Designing a nanobody against a Meiothermus HTH merR-type domain-containing protein

The target was an HTH merR-type domain-containing protein from Meiothermus, or possibly one domain of it: MPARTIAEERRRLLDYGMTPEEVEIWLALGKVAGTLLKLPTLHPNEQEETVRDIHNLQNRLLARVGLRALGWGQ

The starting binder was this nanobody, numbered sequentially along its chain: QVQLVESGGGLVQAGGSLRLSCTASGRTSDILLVAWFRQAPGKEREFLATVEWNSGITYYMDSVKGRFTISRDKGKNTVYLQMDSLKPEDTAVYYCTAITYYDLRKQYWGQGTQVTVSS

All structures and effects described here come from computational prediction, and real binding may differ.

The first design made two replacements in the starting nanobody, Y59G in CDR2 and R105E in CDR3. Y59 had rested against the target's L67 and W72, and R105 against the target's Y16. Predicted affinity fell, so the starting nanobody remained the reference, the best design so far and the basis for the next. The variant could not be placed reliably on the target, and the loss could not be assigned to either replacement alone.

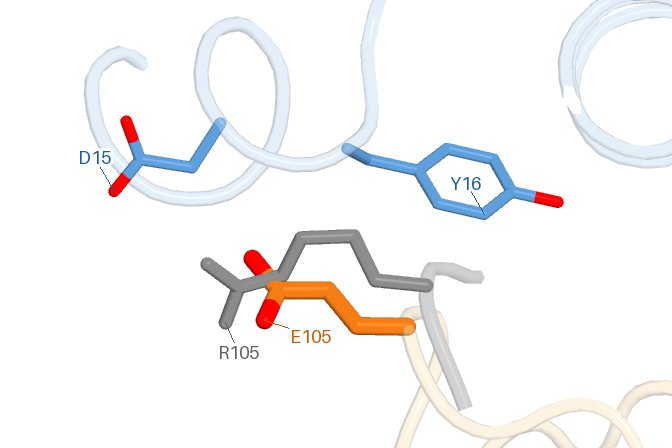
The R105E site, with the old side chain in gray, the new one in orange and target residues D15 and Y16 in blue. The close-ups each come from a single predicted structure, whose polar contacts are dashed; a bond that most other predictions lack is treated as absent in the text.

The second design combined L32R in CDR1 with Y59F. L32 had touched the target's L62 and A63, while Y59 had covered its L67 and W72. This pair was expected to reduce affinity greatly, and no dependable binding arrangement emerged. A charged arginine would plausibly suit the nonpolar L62 and A63 poorly, although removing the tyrosine hydroxyl may also have mattered.

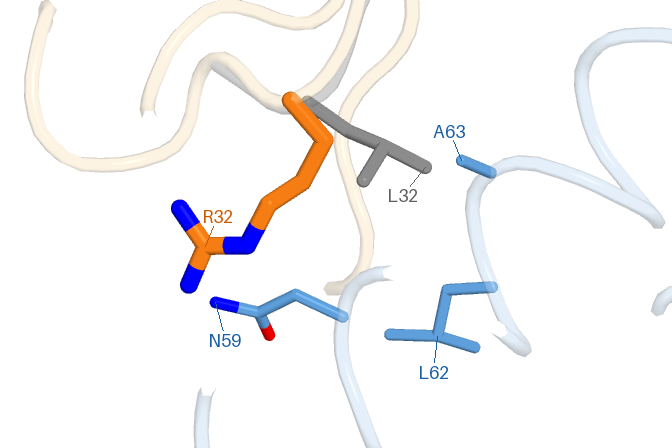
L32R near target N59, L62 and A63, with the variant laid onto the earlier design's pose.

Next came I99Q, at a CDR3 isoleucine that lay against the target's G66 and L70. The design underperformed the reference in silico. Where the glutamine would sit was uncertain, but a polar amide is probably a poor substitute here, since it would give up hydrogen bonds with water to cover a largely nonpolar stretch of helix.

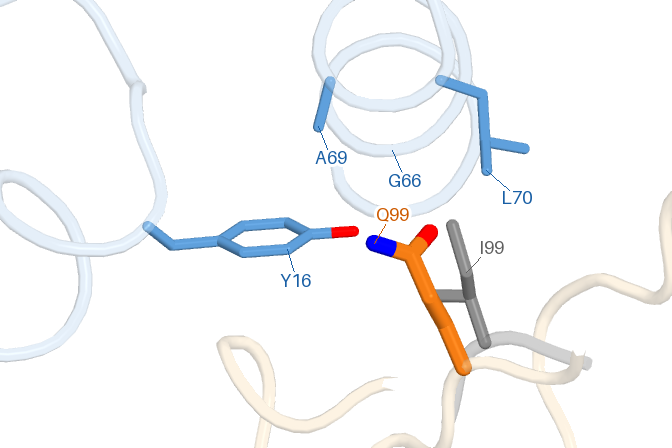
I99Q with target residues Y16, G66, A69 and L70.

The fourth design paired L32F with Y102M in CDR3. L32 had contacted the target's L62 and A63, and Y102 had made a backbone hydrogen bond to the target's Y16. Predicted affinity rose, and both replacements were carried into a new reference.

F32 kept the leucine's partners, whereas M102 only grazed the target's Y16. The binder's Y101 now made a backbone hydrogen bond to Y16, and its Q107 bonded to the backbone of target A69. Contacts between binder E52 and target A63, and between binder Y101 and target N59, were lost. The larger ring may have covered the nonpolar patch better, or CDR3 may have settled more favorably; this design alone could not separate the two.

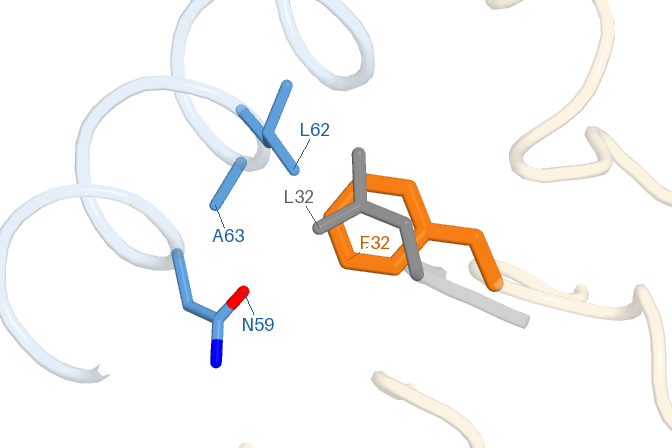
L32F beside target residues N59, L62 and A63.

Q107Y then replaced the glutamine that had just gained a hydrogen bond to the backbone of the target's A69. Predicted affinity fell sharply, and the nanobody had no well-defined position on the target. A bulky, rigid tyrosine probably could not reproduce the bond made by the slimmer amide.

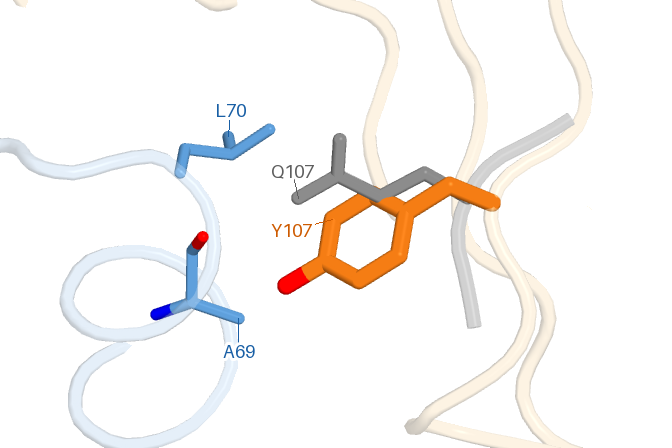
Q107Y near target A69 and L70, with the variant superimposed on the earlier design's pose.

The sixth design, I99A, shortened the side chain that met the target's L70 in the reference. It underperformed by a wide margin in silico. No reliable complex was available to inspect, but alanine likely left a gap beside L70. Together with the glutamine result, this suggested that binder position 99 needed both bulk and nonpolar character.

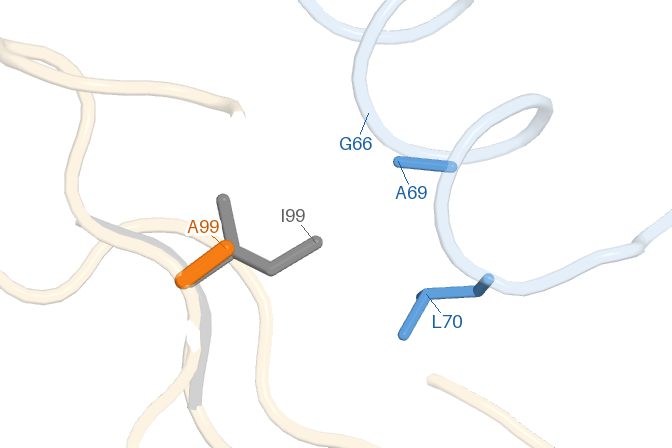
I99A near target G66, A69 and L70, with the variant laid onto the earlier design's pose.

In the reference, the binder's R105 lay against the target's G17, and R105Y put an aromatic ring in its place. The replacement was expected to reduce affinity. Y105 reached the target's Y16, G17 and A69, but the hydrogen bond from binder Q107 to the A69 backbone disappeared. The ring may have displaced an interaction worth more than the ones it added.

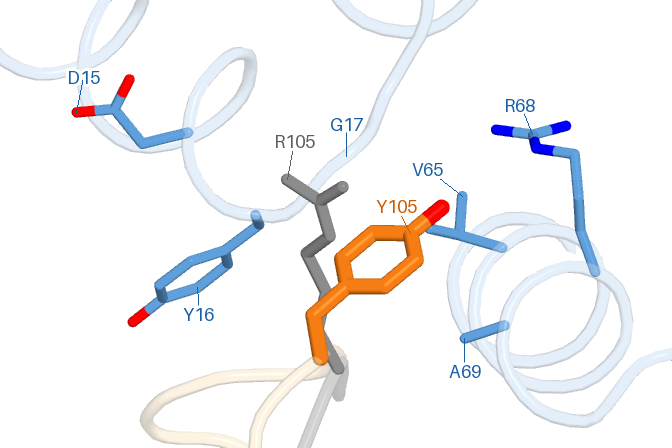
R105Y among target residues D15, Y16, G17, V65, R68 and A69.

R105E was then tested alone, reversing the charge of the arginine next to the target's G17. Predicted affinity fell, and the binding geometry was left unresolved. Repulsion from the target's nearby D15 was one possibility, though it would not account for the result with the uncharged tyrosine.

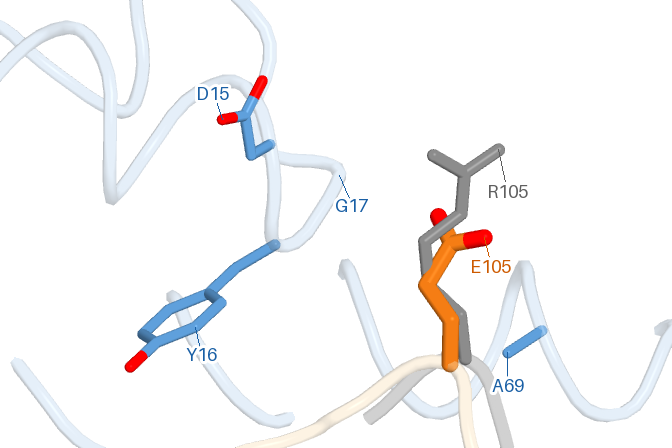
R105E with target residues D15, Y16, G17 and A69.

The ninth design joined R105L to Q107E, altering both the contact with the target's G17 and the hydrogen bond to its A69 backbone. A large fall in predicted affinity followed, with no trustworthy placement of the binder. Unlike glutamine, charged glutamate cannot donate a hydrogen bond to a backbone carbonyl. That may have contributed, but the leucine's share was unknown.

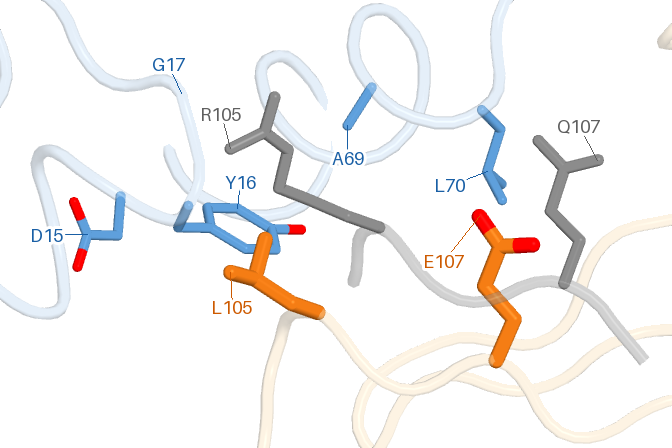
R105L and Q107E with target residues D15, Y16, G17, A69 and L70.

R105G removed altogether the side chain that had touched the target's G17. This design outperformed the reference in silico and took its place, adding G105 to F32 and M102.

The glycine only brushed the target's D15 and Y16. Elsewhere, the backbone hydrogen bond of binder Y101 moved from target Y16 to target R12, and the binder's L33 and L104 lost contact with the target's L70 and V65, respectively. The benefit was therefore probably indirect. Glycine takes little room and allows backbone angles that other residues resist, which may have let CDR3 lie differently against the target.

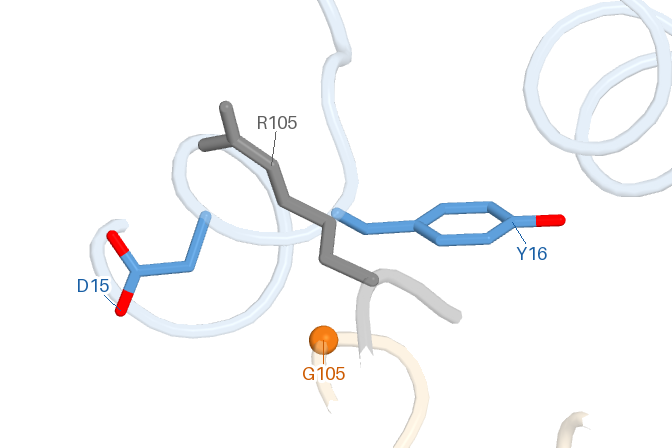
R105G near target D15 and Y16, with the old binder laid onto the new pose.

The eleventh design returned to the isoleucine beside the target's L70 with I99M. The replacement was expected to enhance affinity, and it was kept in the new reference.

M99 touched the target's G66 as well as L70. In CDR2, E52 settled against the target's R60 and A63, and N54 gained a hydrogen bond to the target's N56, while a backbone bond from binder Y60 to target W72 was lost. Methionine is less polar than glutamine, larger than alanine and more flexible than the branched isoleucine, so it may have best fitted the shallow surface left by the target's glycine.

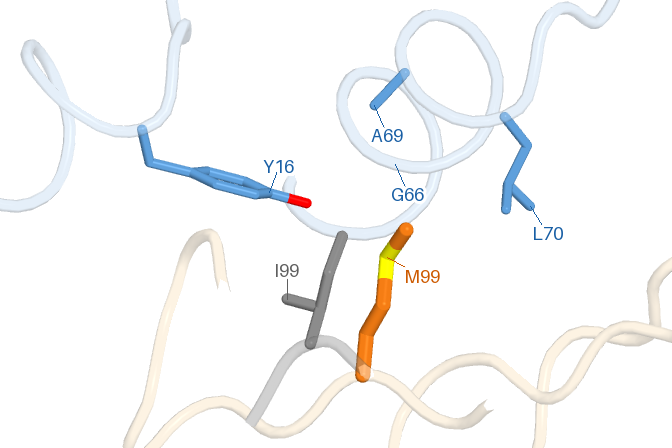
I99M beside target residues Y16, G66, A69 and L70.

Y101P replaced a CDR3 tyrosine that lay against the target's E9, R12, W26 and L62. It had also formed hydrogen bonds to E9 and R12, plus a backbone bond to R12. Predicted affinity fell steeply. Proline retained the backbone bond and the L62 contact but none of the rest. Binder M99 gained a contact with target Y16, while the binder's A35 and T50 parted from target L70. The likeliest cause was the loss of the ring and hydroxyl, which together served both nonpolar and charged neighbors.

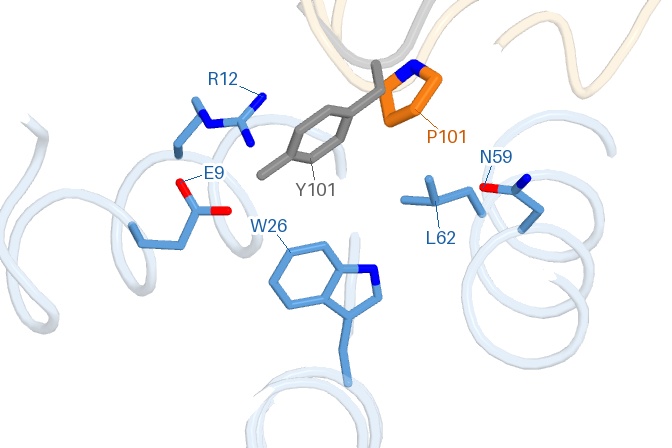
Y101P among target residues E9, R12, W26, N59 and L62.

The thirteenth design carried E52Q and L104I. E52 had formed a salt bridge with the target's R60 and touched its A63, and L104 had nestled among the target's R12, Y16 and L62. The pair greatly underperformed the reference in silico and gave no convincing bound arrangement. A neutral glutamine cannot form a salt bridge, and isoleucine branches closer to the backbone than leucine does. Either difference, or both, could have been responsible.

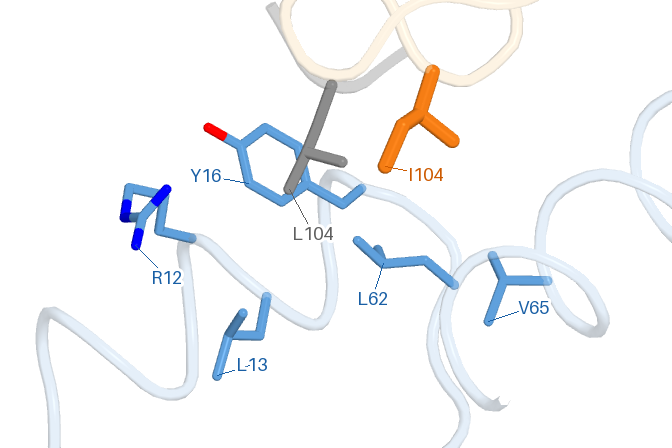
L104I with target residues R12, L13, Y16, L62 and V65.

F32L restored the original leucine where phenylalanine had covered the target's L62 and A63. Predicted affinity fell. L32 touched the target's N59 and L62 but no longer A63, and the hydrogen bond between binder N54 and target N56 was lost. Because M102 stayed in place, this reversal showed that phenylalanine was favored in its own right in this background, perhaps because its broad ring seated the binder better along the helix.

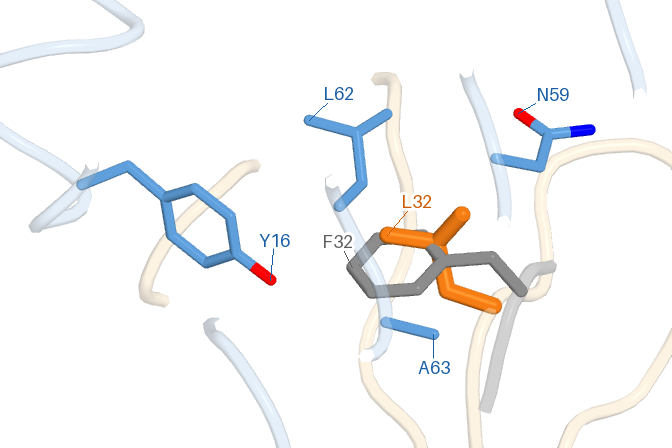
F32L beside target residues Y16, N59, L62 and A63.

Y59A cut the CDR2 tyrosine that spanned the target's L67 and W72 down to a methyl group. This was expected to reduce affinity. A59 still touched W72, and the binder's L33 and T50 took up contact with L67, but its A35 and T50 came away from the target's L70. Removing the ring seemed to have shifted the neighboring part of the interface.

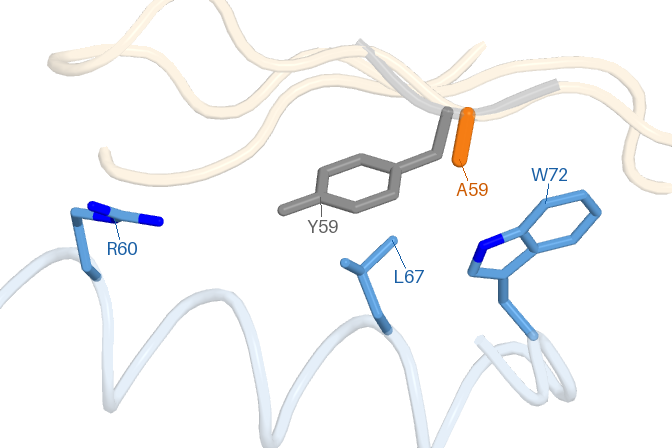
Y59A with target residues R60, L67 and W72.

Y59M offered the same target pair, L67 and W72, a long and flexible side chain in place of the tyrosine. In silico, the design underperformed the reference. M59 made only glancing contact with the target's L67, W72 and G73, and the binder's A35, F47 and T50 all lost touch with target L70. Nonpolar character alone apparently did not substitute for the tyrosine's flat shape.

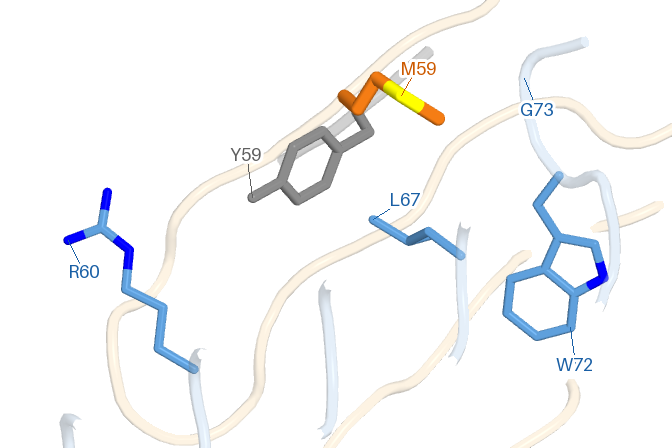
Y59M with target residues R60, L67, W72 and G73.

The seventeenth design combined L33V in CDR1 with M102Q in CDR3. L33 had rested on the target's A63 and G66, and M102 had made a backbone hydrogen bond to its R12. Predicted affinity fell. Q102 preserved that bond, while V33 kept A63 and exchanged G66 for the target's W72. The binder's A35, F37 and F47 all left target L70, with A35 and F37 meeting W72 instead. The shorter valine may have let the surfaces slip, although its effect was not separated from that of M102Q.

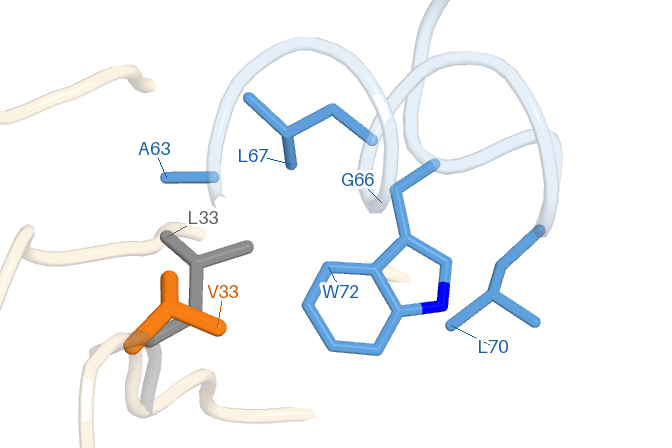
L33V among target residues A63, G66, L67, L70 and W72.

G105S added a small polar side chain to the binder at a glycine that only skimmed the target's Y16. The replacement was expected to reduce affinity substantially. S105 found no consistent partner on the target, and binder E52 lost its close fit against target R60. These small contact changes did not explain so large an effect. Since arginine, tyrosine and glutamate had also fared worse than glycine, the loop may have needed a conformation that only glycine readily adopts.

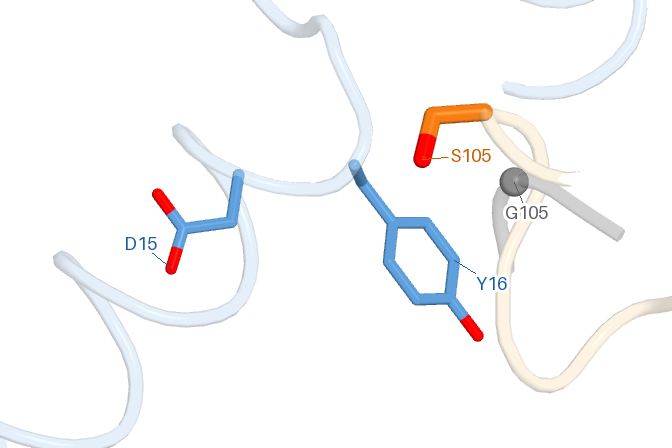
G105S near target residues D15 and Y16.

Y59L placed a branched aliphatic side chain where the tyrosine had met the target's L67 and W72. The design underperformed in silico. L59 contacted the target's G73 instead, binder L33 moved from target G66 to L67 and W72, and the binder's A35 and F37 lost target L70. Alanine, methionine and leucine had each disturbed the contacts around L70, suggesting that the tyrosine helped keep the two surfaces aligned.

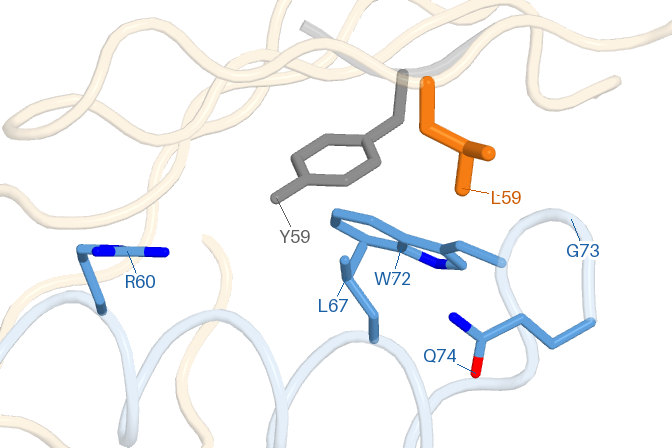
Y59L with target residues R60, L67, W72, G73 and Q74.

The best design overall was the eleventh, carrying L32F, I99M, Y102M and R105G. It far outperformed the starting nanobody in silico, although its interface was predicted with only moderate confidence.

Its sequence was: QVQLVESGGGLVQAGGSLRLSCTASGRTSDIFLVAWFRQAPGKEREFLATVEWNSGITYYMDSVKGRFTISRDKGKNTVYLQMDSLKPEDTAVYYCTAMTYMDLGKQYWGQGTQVTVSS

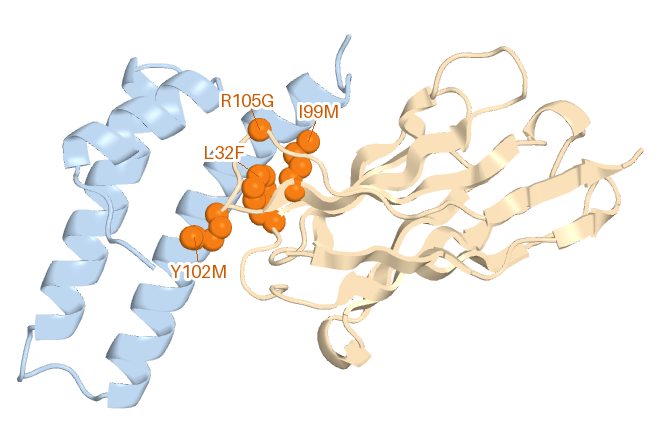
The whole final complex, with the target in pale blue, the binder in pale orange and the side chains that differ from the start as orange spheres.

For this target, the predictions favored a binder that covered the largely nonpolar helical face of L62, A63, G66, L67 and L70, together with W72 in the following loop. On the binder, that meant phenylalanine over leucine at 32, a long, flexible, nonpolar methionine at 99 and tyrosine at 59. The binder's L33 lay along the same helix, while its A35, F37, F47 and T50 gathered around the target's L70.

Around this core, the favored binder used Y101 to engage the target's E9, R12, W26 and L62, and L104 to fit among the target's R12, Y16 and L62. It paired an acidic E52 with target R60 and a polar N54 with target N56, and it had glycine at 105. Support for the binder's L33, E52, M102 and L104 was less direct, since each was replaced only alongside another residue, and N54 was never varied. The predictions argued against a small or polar residue at binder position 99, against removing the tyrosines at 59 and 101, against tyrosine in place of Q107, and against every side chain tried at 105.